Student: A phenylalanine on one target helix is ringed by binder side chains. The target is the acetolactate synthase small subunit from Flavobacterium: MNRKQEFTITIYTENANGLINRIALLFFKMKININSINAGPTEVSDIQRFTIVVVDTDDTIRKLAYLLEKQVDVLKVYYYTNEELIWQEMALYKVPTKIMVSRTQGIQILREYKISILVIRKDYTVFEVTGHRDEINELMEVLKPLGLEEFSISSRIAVAKNGYGLHRIMGK

The starting minibinder is: MTKEELEKMSTEELEKYIEELIKELEKYDPEYTKNAKNVFKFIKENGKDSEDYKDTLIELAMKIQGFIKDFENN

Modelled complex:
Amino acid sequence: MNRKQEFTITIYTENANGLINRIALLFFKMKININSINAGPTEVSDIQRFTIVVVDTDDTIRKLAYLLEKQVDVLKVYYYTNEELIWQEMALYKVPTKIMVSRTQGIQILREYKISILVIRKDYTVFEVTGHRDEINELMEVLKPLGLEEFSISSRIAVAKNGYGLHRIMGK
Amino acid sequence: MTKEELEKMSTEELEKYIEELIKELEKYDPEYTKNAKNVFKFIKENGKDSEDYKDTLIELAMKIQGFIKDFENN
Repeated sequence: MNRKQEFTITIYTENANGLINRIALLFFKMKININSINAGPTEVSDIQRFTIVVVDTDDTIRKLAYLLEKQVDVLKVYYYTNEELIWQEMALYKVPTKIMVSRTQGIQILREYKISILVIRKDYTVFEVTGHRDEINELMEVLKPLGLEEFSISSRIAVAKNGYGLHRIMGK
Repeated sequence: MTKEELEKMSTEELEKYIEELIKELEKYDPEYTKNAKNVFKFIKENGKDSEDYKDTLIELAMKIQGFIKDFENN
């Protein structure tokens, strides 16, 4: 049975702006749900990278990668399982300040999670957690019944554990 | 609607039409509707300055129409 799992797809291009709509349409046409997407610079001047997180079967992602590589302006496409990556996501949480000063709940949160406090106001506190999505979601679920007012999560940034550097691939 | 009819619409008219299509899609498939909403939002927020924006909206509309027709015929 072909199990769905989480993949990170990287797409390299010199024309991210011209490619952005075609990527979005291809994922939609293939019925592949995008969990997160970003585009940004790489260590090589003039080369940008899309980083896209999806949950689907290996067979579907293989087909998607093949079709993506046929698009105009695509230099290279890779896809990775989570075991092949080093990756991070960032989240911001807005909560009532009294939760953070609570003897039971606030102390447990501060000890269990590596939080960075960004803003403290009389009525609310905003803090940040950087890490993996399961830890981020776990904290979100803990905070919901305590009065979580707002939650925001970034897209993924990642580097491959094994592979060629971009300079080596593009220099050839 | 046909591709030719969609090509005659403004981008603003196409955006409104796609919103209507997404509402209709919701009657059939909530998961696919979520995907359509996300793709439409992404294109509006990130792809609006691209020269292919209108063509992209037309293609999105055509694909959603096709999905709805497939559900109605099954």

How do they meet?

Tutor: That residue is target F28, surrounded by binder Y32, A36 and V39 from helix 3 and L60, K63, I64 and F67 from helix 4. Binder F42 rests on target I20, A24 and I37, and the loop between those helices hydrogen-bonds to target N21. However plausible they seem, all the structures and binding effects here are predictions, not measurements.

Student: What does L60→M do in the first trial?

Tutor: Binder L60 lies against target L25 and F28. The mutation is expected to enhance affinity, and this becomes the running best. M60 keeps F28 but leaves L25, and binder K63 loses target K29. Flexible methionine may fit the ring better, though the contacts alone don't explain the gain.

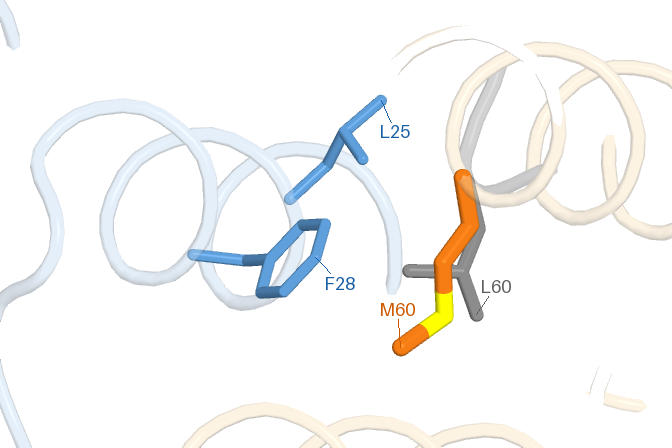
L60→M beside target L25 and F28, with the old side chain gray, the new one orange and target residues blue. Each close-up shows one of several predicted models, with close polar atoms joined by dashes; only those that persist from model to model count as bonds in the text.

Student: What about adding N38→A, V39→R and I64→V?

Tutor: Binder N38 grazes target I34, V39 meets A24 and F28, and I64 also meets F28. The combination is computed to be strongly unfavorable and is dropped. No reliable pose emerges. A long, charged arginine on a nonpolar patch is a plausible cause, but its effect isn't isolated.

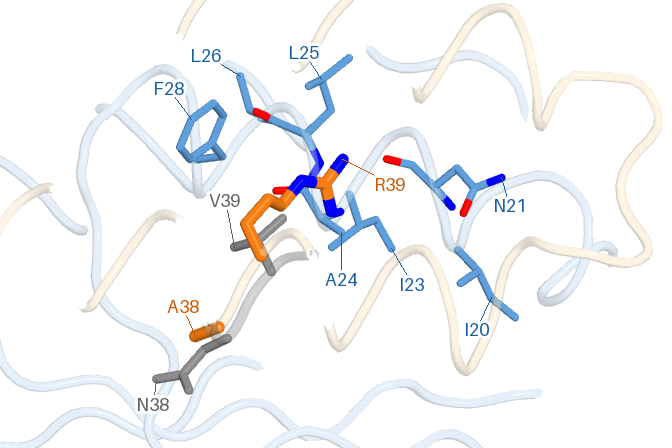
V39→R and N38→A, overlaid on the earlier pose near target I20, A24, L25 and F28.

Student: And G47→N by itself?

Tutor: In the binder's loop, G47 hydrogen-bonds through its backbone to target N21. Asparagine is expected to reduce affinity sharply, so glycine stays. The variant can't be placed with confidence. Perhaps the loop needs glycine's unusual backbone angles, or lacks room for a side chain.

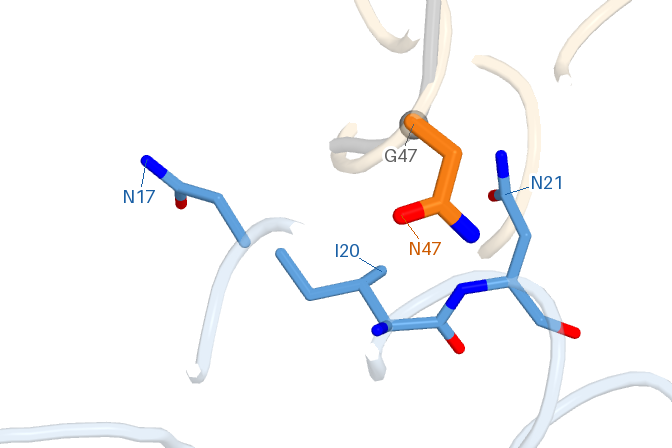
G47→N, overlaid on the earlier pose near target N17, I20 and N21.

Student: How do Y32→G, N38→V and G47→I fare?

Tutor: In the running best, Y32 touches target F28 and K31 and hydrogen-bonds to the F28 backbone. Binder N38 skims target I34, and G47 bonds to N21. This set is computed to be highly unfavorable and is discarded, with no dependable pose. Replacing G47 may be enough, though losing the tyrosine ring could add to the cost.

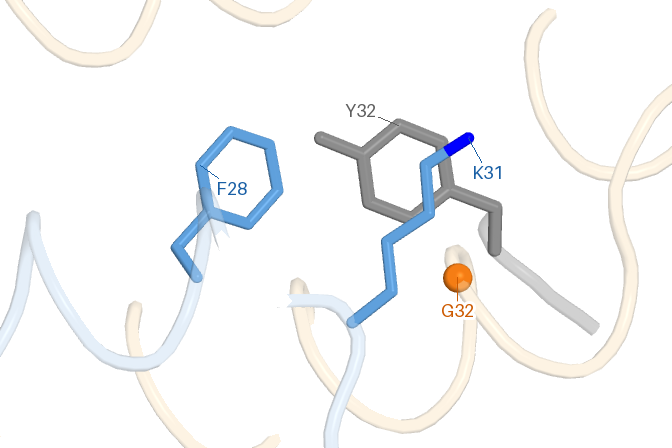
Y32→G beside target F28 and K31.

Student: What happens with Y53→H?

Tutor: Y53, on binder helix 4, only brushes target N21. Histidine is expected to reduce affinity, so tyrosine remains. H53 brushes N21 too, leaving the loss unexplained by contacts. The larger ring might support the binder's own fold.

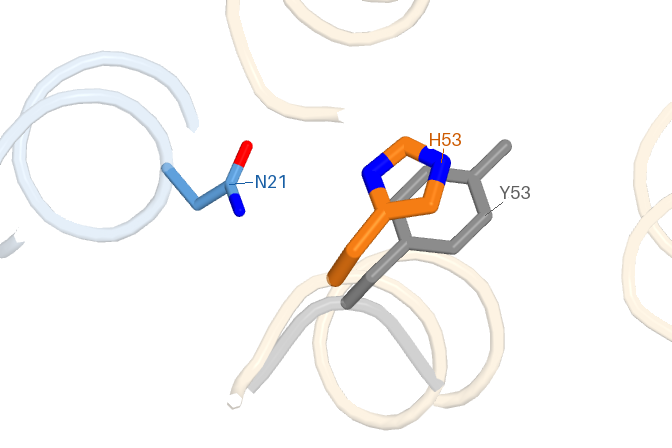
Y53→H near target N21.

Student: And A36→G, on helix 3?

Tutor: The methyl group of binder A36 sits against target F28. Removing it is computed to be roughly neutral, and the running best stands. Glycine hardly reaches F28, and binder N35 loses its touch on target N33, suggesting that neither contact contributes much.

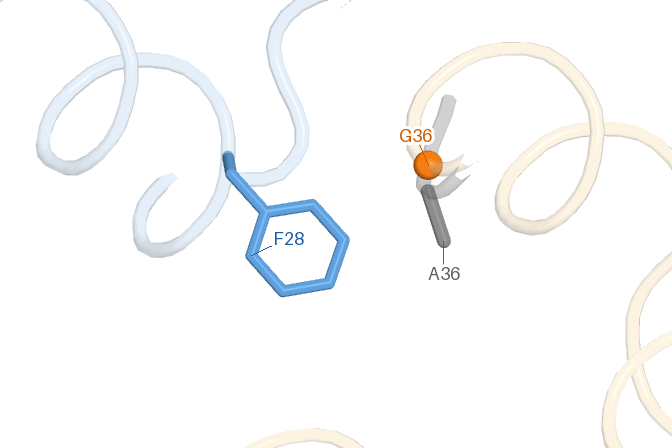
A36→G beside target F28.

Student: What of N35→H, A36→I and K63→L together?

Tutor: Binder N35 touches target N33, while A36 and K63 flank target F28. These mutations are expected to reduce affinity greatly and aren't kept. There is no trustworthy pose to inspect. Branched isoleucine may crowd F28, although the other changes could share the blame.

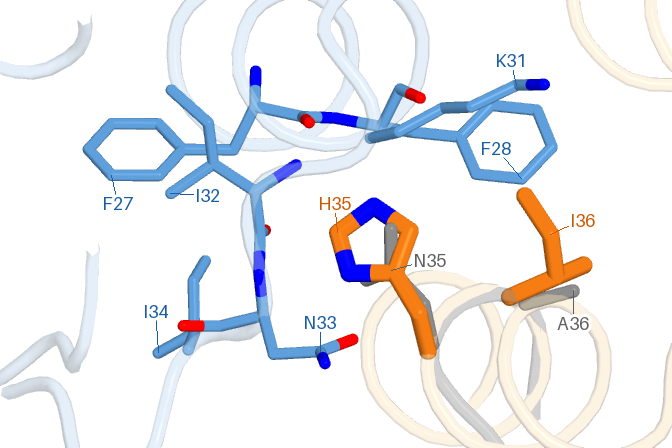
N35→H and A36→I, overlaid on the earlier pose near target F27, F28, K31 and N33.

Student: Suppose the mutations are I43→N, Y53→I and I64→F.

Tutor: Binder I43 covers target A24, Y53 lightly touches N21, and I64 leans on F28. The trio is computed to be very unfavorable, so the running best is unchanged. Its placement is uncertain. Asparagine may spoil a nonpolar contact, phenylalanine may be too bulky, and replacing Y53 has a predicted cost in an earlier trial.

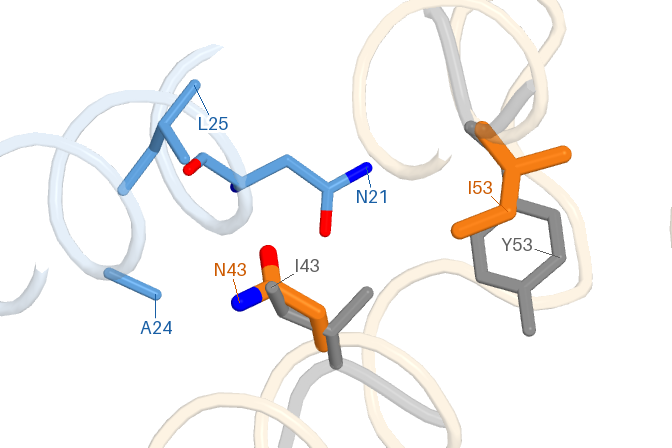
I43→N and Y53→I, overlaid on the earlier pose near target N21, A24 and L25.

Student: How about I43→M, S50→E and D52→N?

Tutor: Binder I43 sits on target A24. In the loop, S50 hydrogen-bonds to the backbone of target N17, and D52 to N21. Together the mutations are expected to enhance affinity, and all join M60 in the running best. M43 still covers A24. E50 and N52 both lie against target G18 and bond to its backbone, with N52 retaining N21. Elsewhere, binder N35 gains a hydrogen bond to target N33, while F67 loses target K31. Having no side chain, G18 leaves its backbone accessible, which may suit the new polar groups, but no single mutation can take the credit.

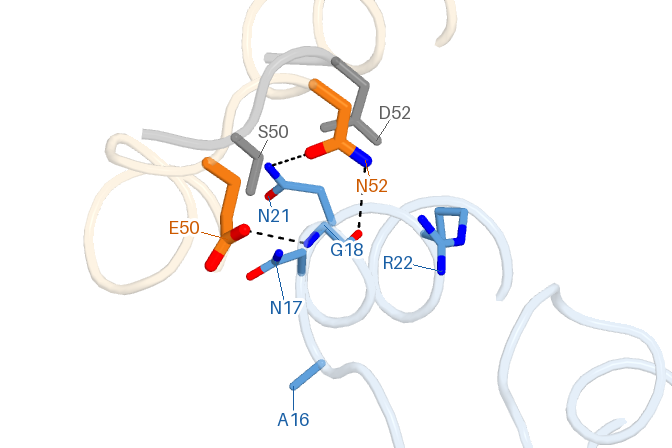
S50→E and D52→N beside target N17, G18 and N21.

Student: What does N46→T do to that design?

Tutor: N46, at the end of binder helix 3, rests on target I20. Threonine is computed to be unfavorable and isn't adopted. It scarcely reaches I20, and binder N38, V39 and F42 lose contact with target N33, F27 and I34, respectively. Branching close to the backbone may alter how the helix sits.

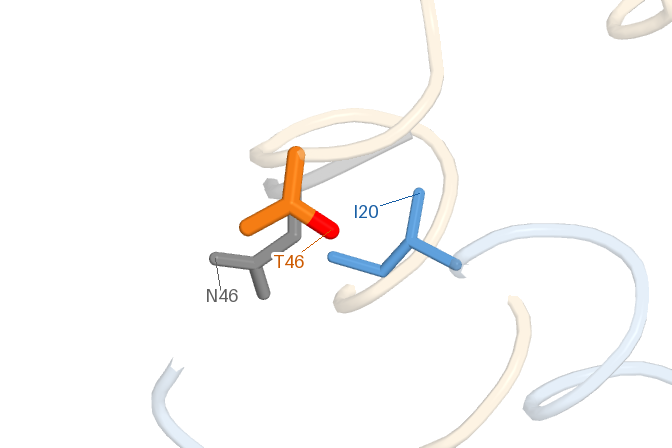
N46→T beside target I20.

Student: Does A36→G behave differently in this background?

Tutor: Binder A36 still touches target F28. Again, affinity is expected to stay about the same, and alanine is retained. G36 makes little contact, while binder N35 trades its bond to target N33 for one to the F27 backbone and meets F28, possibly compensating.

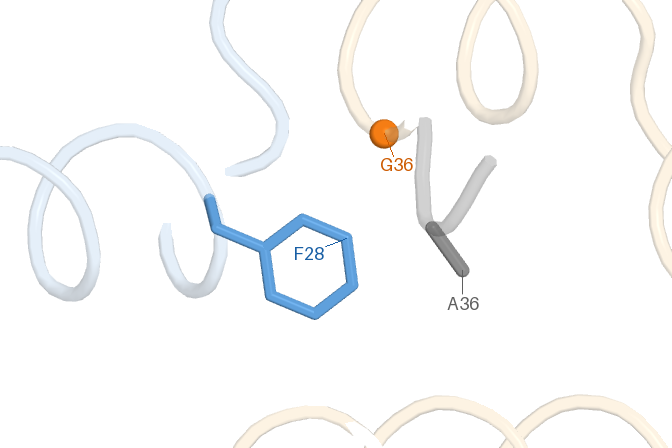
A36→G next to target F28.

Student: And A36→R?

Tutor: This replaces the same methyl against target F28. It is computed to be severely unfavorable, so A36 stays. No convincing pose results. With glycine tolerated, and both arginine and the isoleucine combination disfavored, the likely lesson is that only a small residue fits.

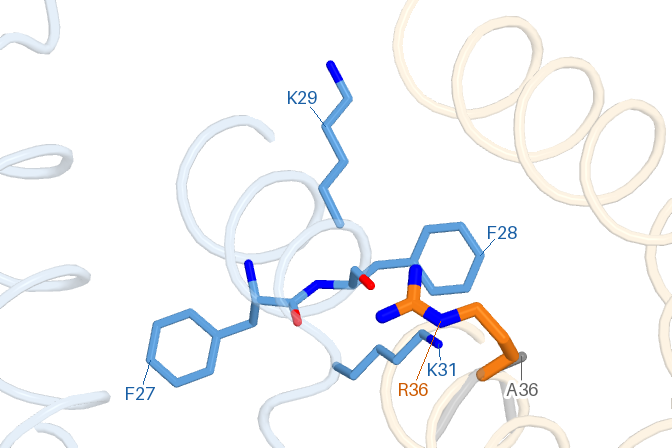
A36→R, overlaid on the earlier pose near target F27, F28, K29 and K31.

Student: What comes of F42→Y, E50→D and T56→I?

Tutor: Binder F42 spans target I20, A24, I34 and I37. E50 bonds to the target's G18 backbone, and T56 on helix 4 meets N21 and L25. The set is expected to reduce affinity steeply and is set aside. Without a credible pose, the cause is open: tyrosine could bury a hydroxyl, aspartate shortens the loop's reach, and isoleucine removes a polar group beside N21.

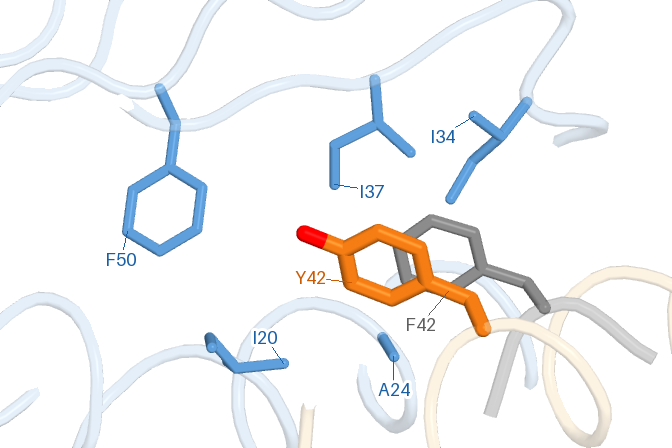
F42→Y among target I20, A24, I34, I37 and F50.

Student: What about E51→D in the loop?

Tutor: Binder E51 has no consistent target contact here. The mutation is computed to be about neutral and isn't carried forward. D51 touches target N17 and bonds to it through its own backbone. Binder K34 gains bonds to target N33 and N35, while binder N35 and N38 lose contacts with N33, so gains and losses may cancel.

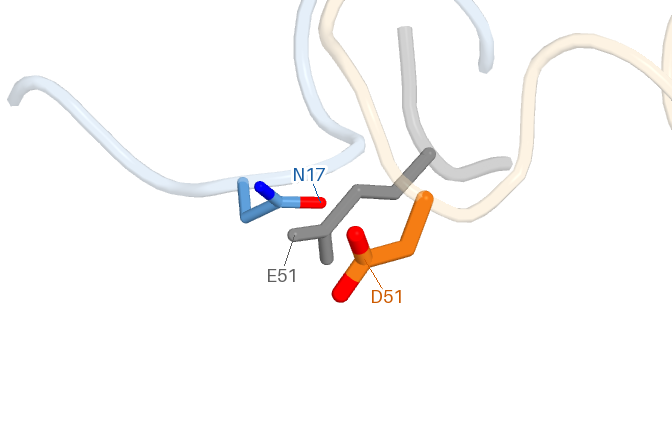
E51→D beside target N17.

Student: And E31→I?

Tutor: E31, early in binder helix 3, also lacks a steady partner on the target. Isoleucine is computed to be favorable and enters the running best. It lies against target N33, and binder K34 now hydrogen-bonds to target N33 and N35. Meanwhile, binder Y32 loses its bond to the F28 backbone, and binder N35 and N38 lose contacts with N33. The added packing at this edge, along with K34's bonds, may outweigh those losses.

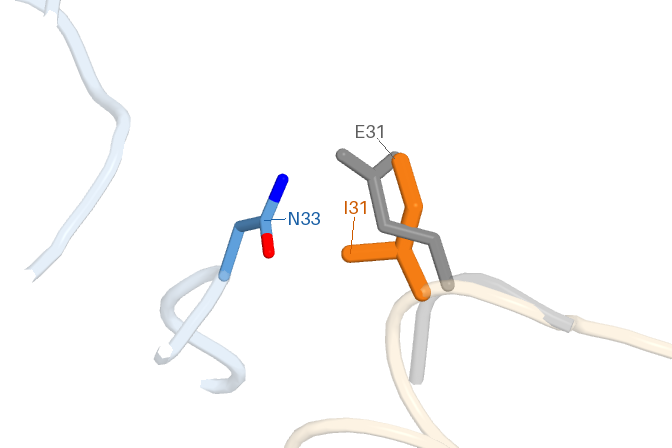
E31→I beside target N33, with the old binder overlaid on the new pose.

Student: With I31 present, what does E51→D do?

Tutor: Binder E51 now touches target N17 and makes a backbone hydrogen bond to it. Affinity is expected to be essentially unchanged, so glutamate stays. D51 preserves both interactions, although binder E50 loses its packing against target N21. A bond made by the backbone probably depends little on side-chain length.

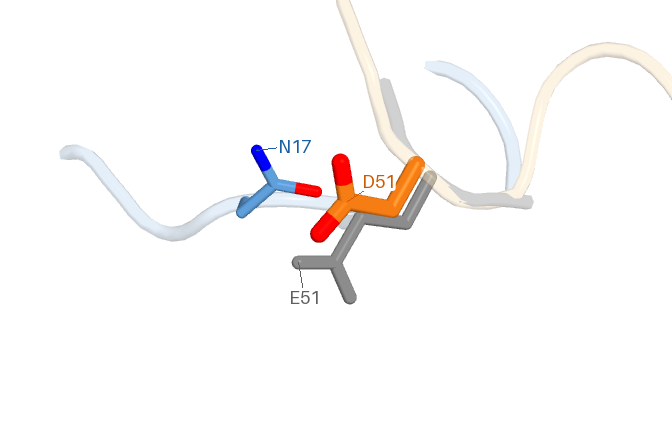
E51→D next to target N17.

Student: How do Y32→I, N46→T and F71→L compare?

Tutor: Binder Y32 contacts target F28 and K31, N46 contacts I20, and F71 on helix 4 has no lasting target contact. The combination is expected to reduce affinity and is left behind. Binder I32 only grazes K31, though F67 gains F28. T46 keeps I20 this time, and L71 still has no steady partner. Losing the tyrosine ring may matter, but N46→T is disfavored alone, so the cost can't be divided among them.

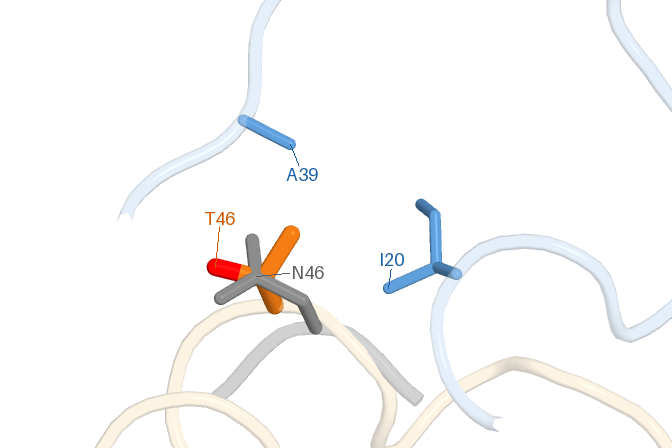
N46→T near target I20 and A39.

Student: Which design is best overall?

Tutor: The one carrying E31→I, I43→M, S50→E, D52→N and L60→M, which together are expected to enhance affinity greatly over the start. Its interface is confidently predicted, and its sequence is: MTKEELEKMSTEELEKYIEELIKELEKYDPIYTKNAKNVFKFMKENGKDEENYKDTLIEMAMKIQGFIKDFENN

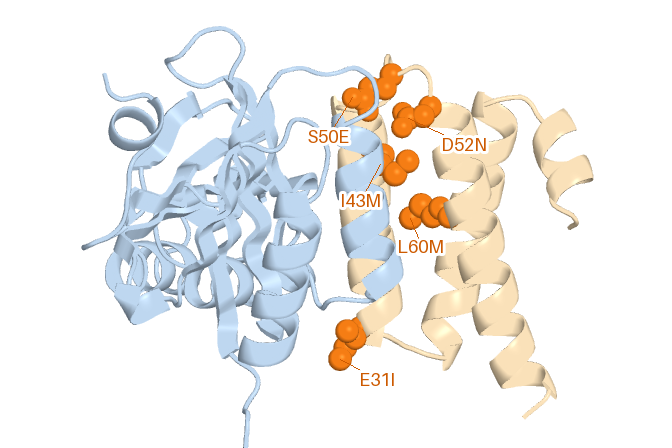
The final complex, with the target pale blue, the binder pale orange and side chains that differ from the start as orange spheres.

Student: So what does this target want from a binder?

Tutor: The predictions favor a close, largely nonpolar enclosure for target F28, built from binder Y32, A36, V39, M60, K63 and I64. Methionine is preferred to leucine at 60, and 36 should stay small. Beside this, binder F42 covers the hydrophobic patch around target I20, A24 and I37, with M43 on A24 and N46, preferred to threonine, on I20.

At the edges, they favor mostly polar partners. Binder G47, E50 and N52 hydrogen-bond to the target stretch from G18 to N21, and either acidic residue serves at 51. At the other end, binder I31 and K34 engage target N33, while binder N35 and N38 bond to the target backbone. Binder E59 keeps a salt bridge to target K29, though no trial tests it.

The predictions argue against replacing G47, putting bulk at 36, or swapping Y53 for histidine, despite its slight contact. Charge at 39, a hydroxyl at 42 and a polar residue at 43 also look risky, but that evidence comes only from combined mutations.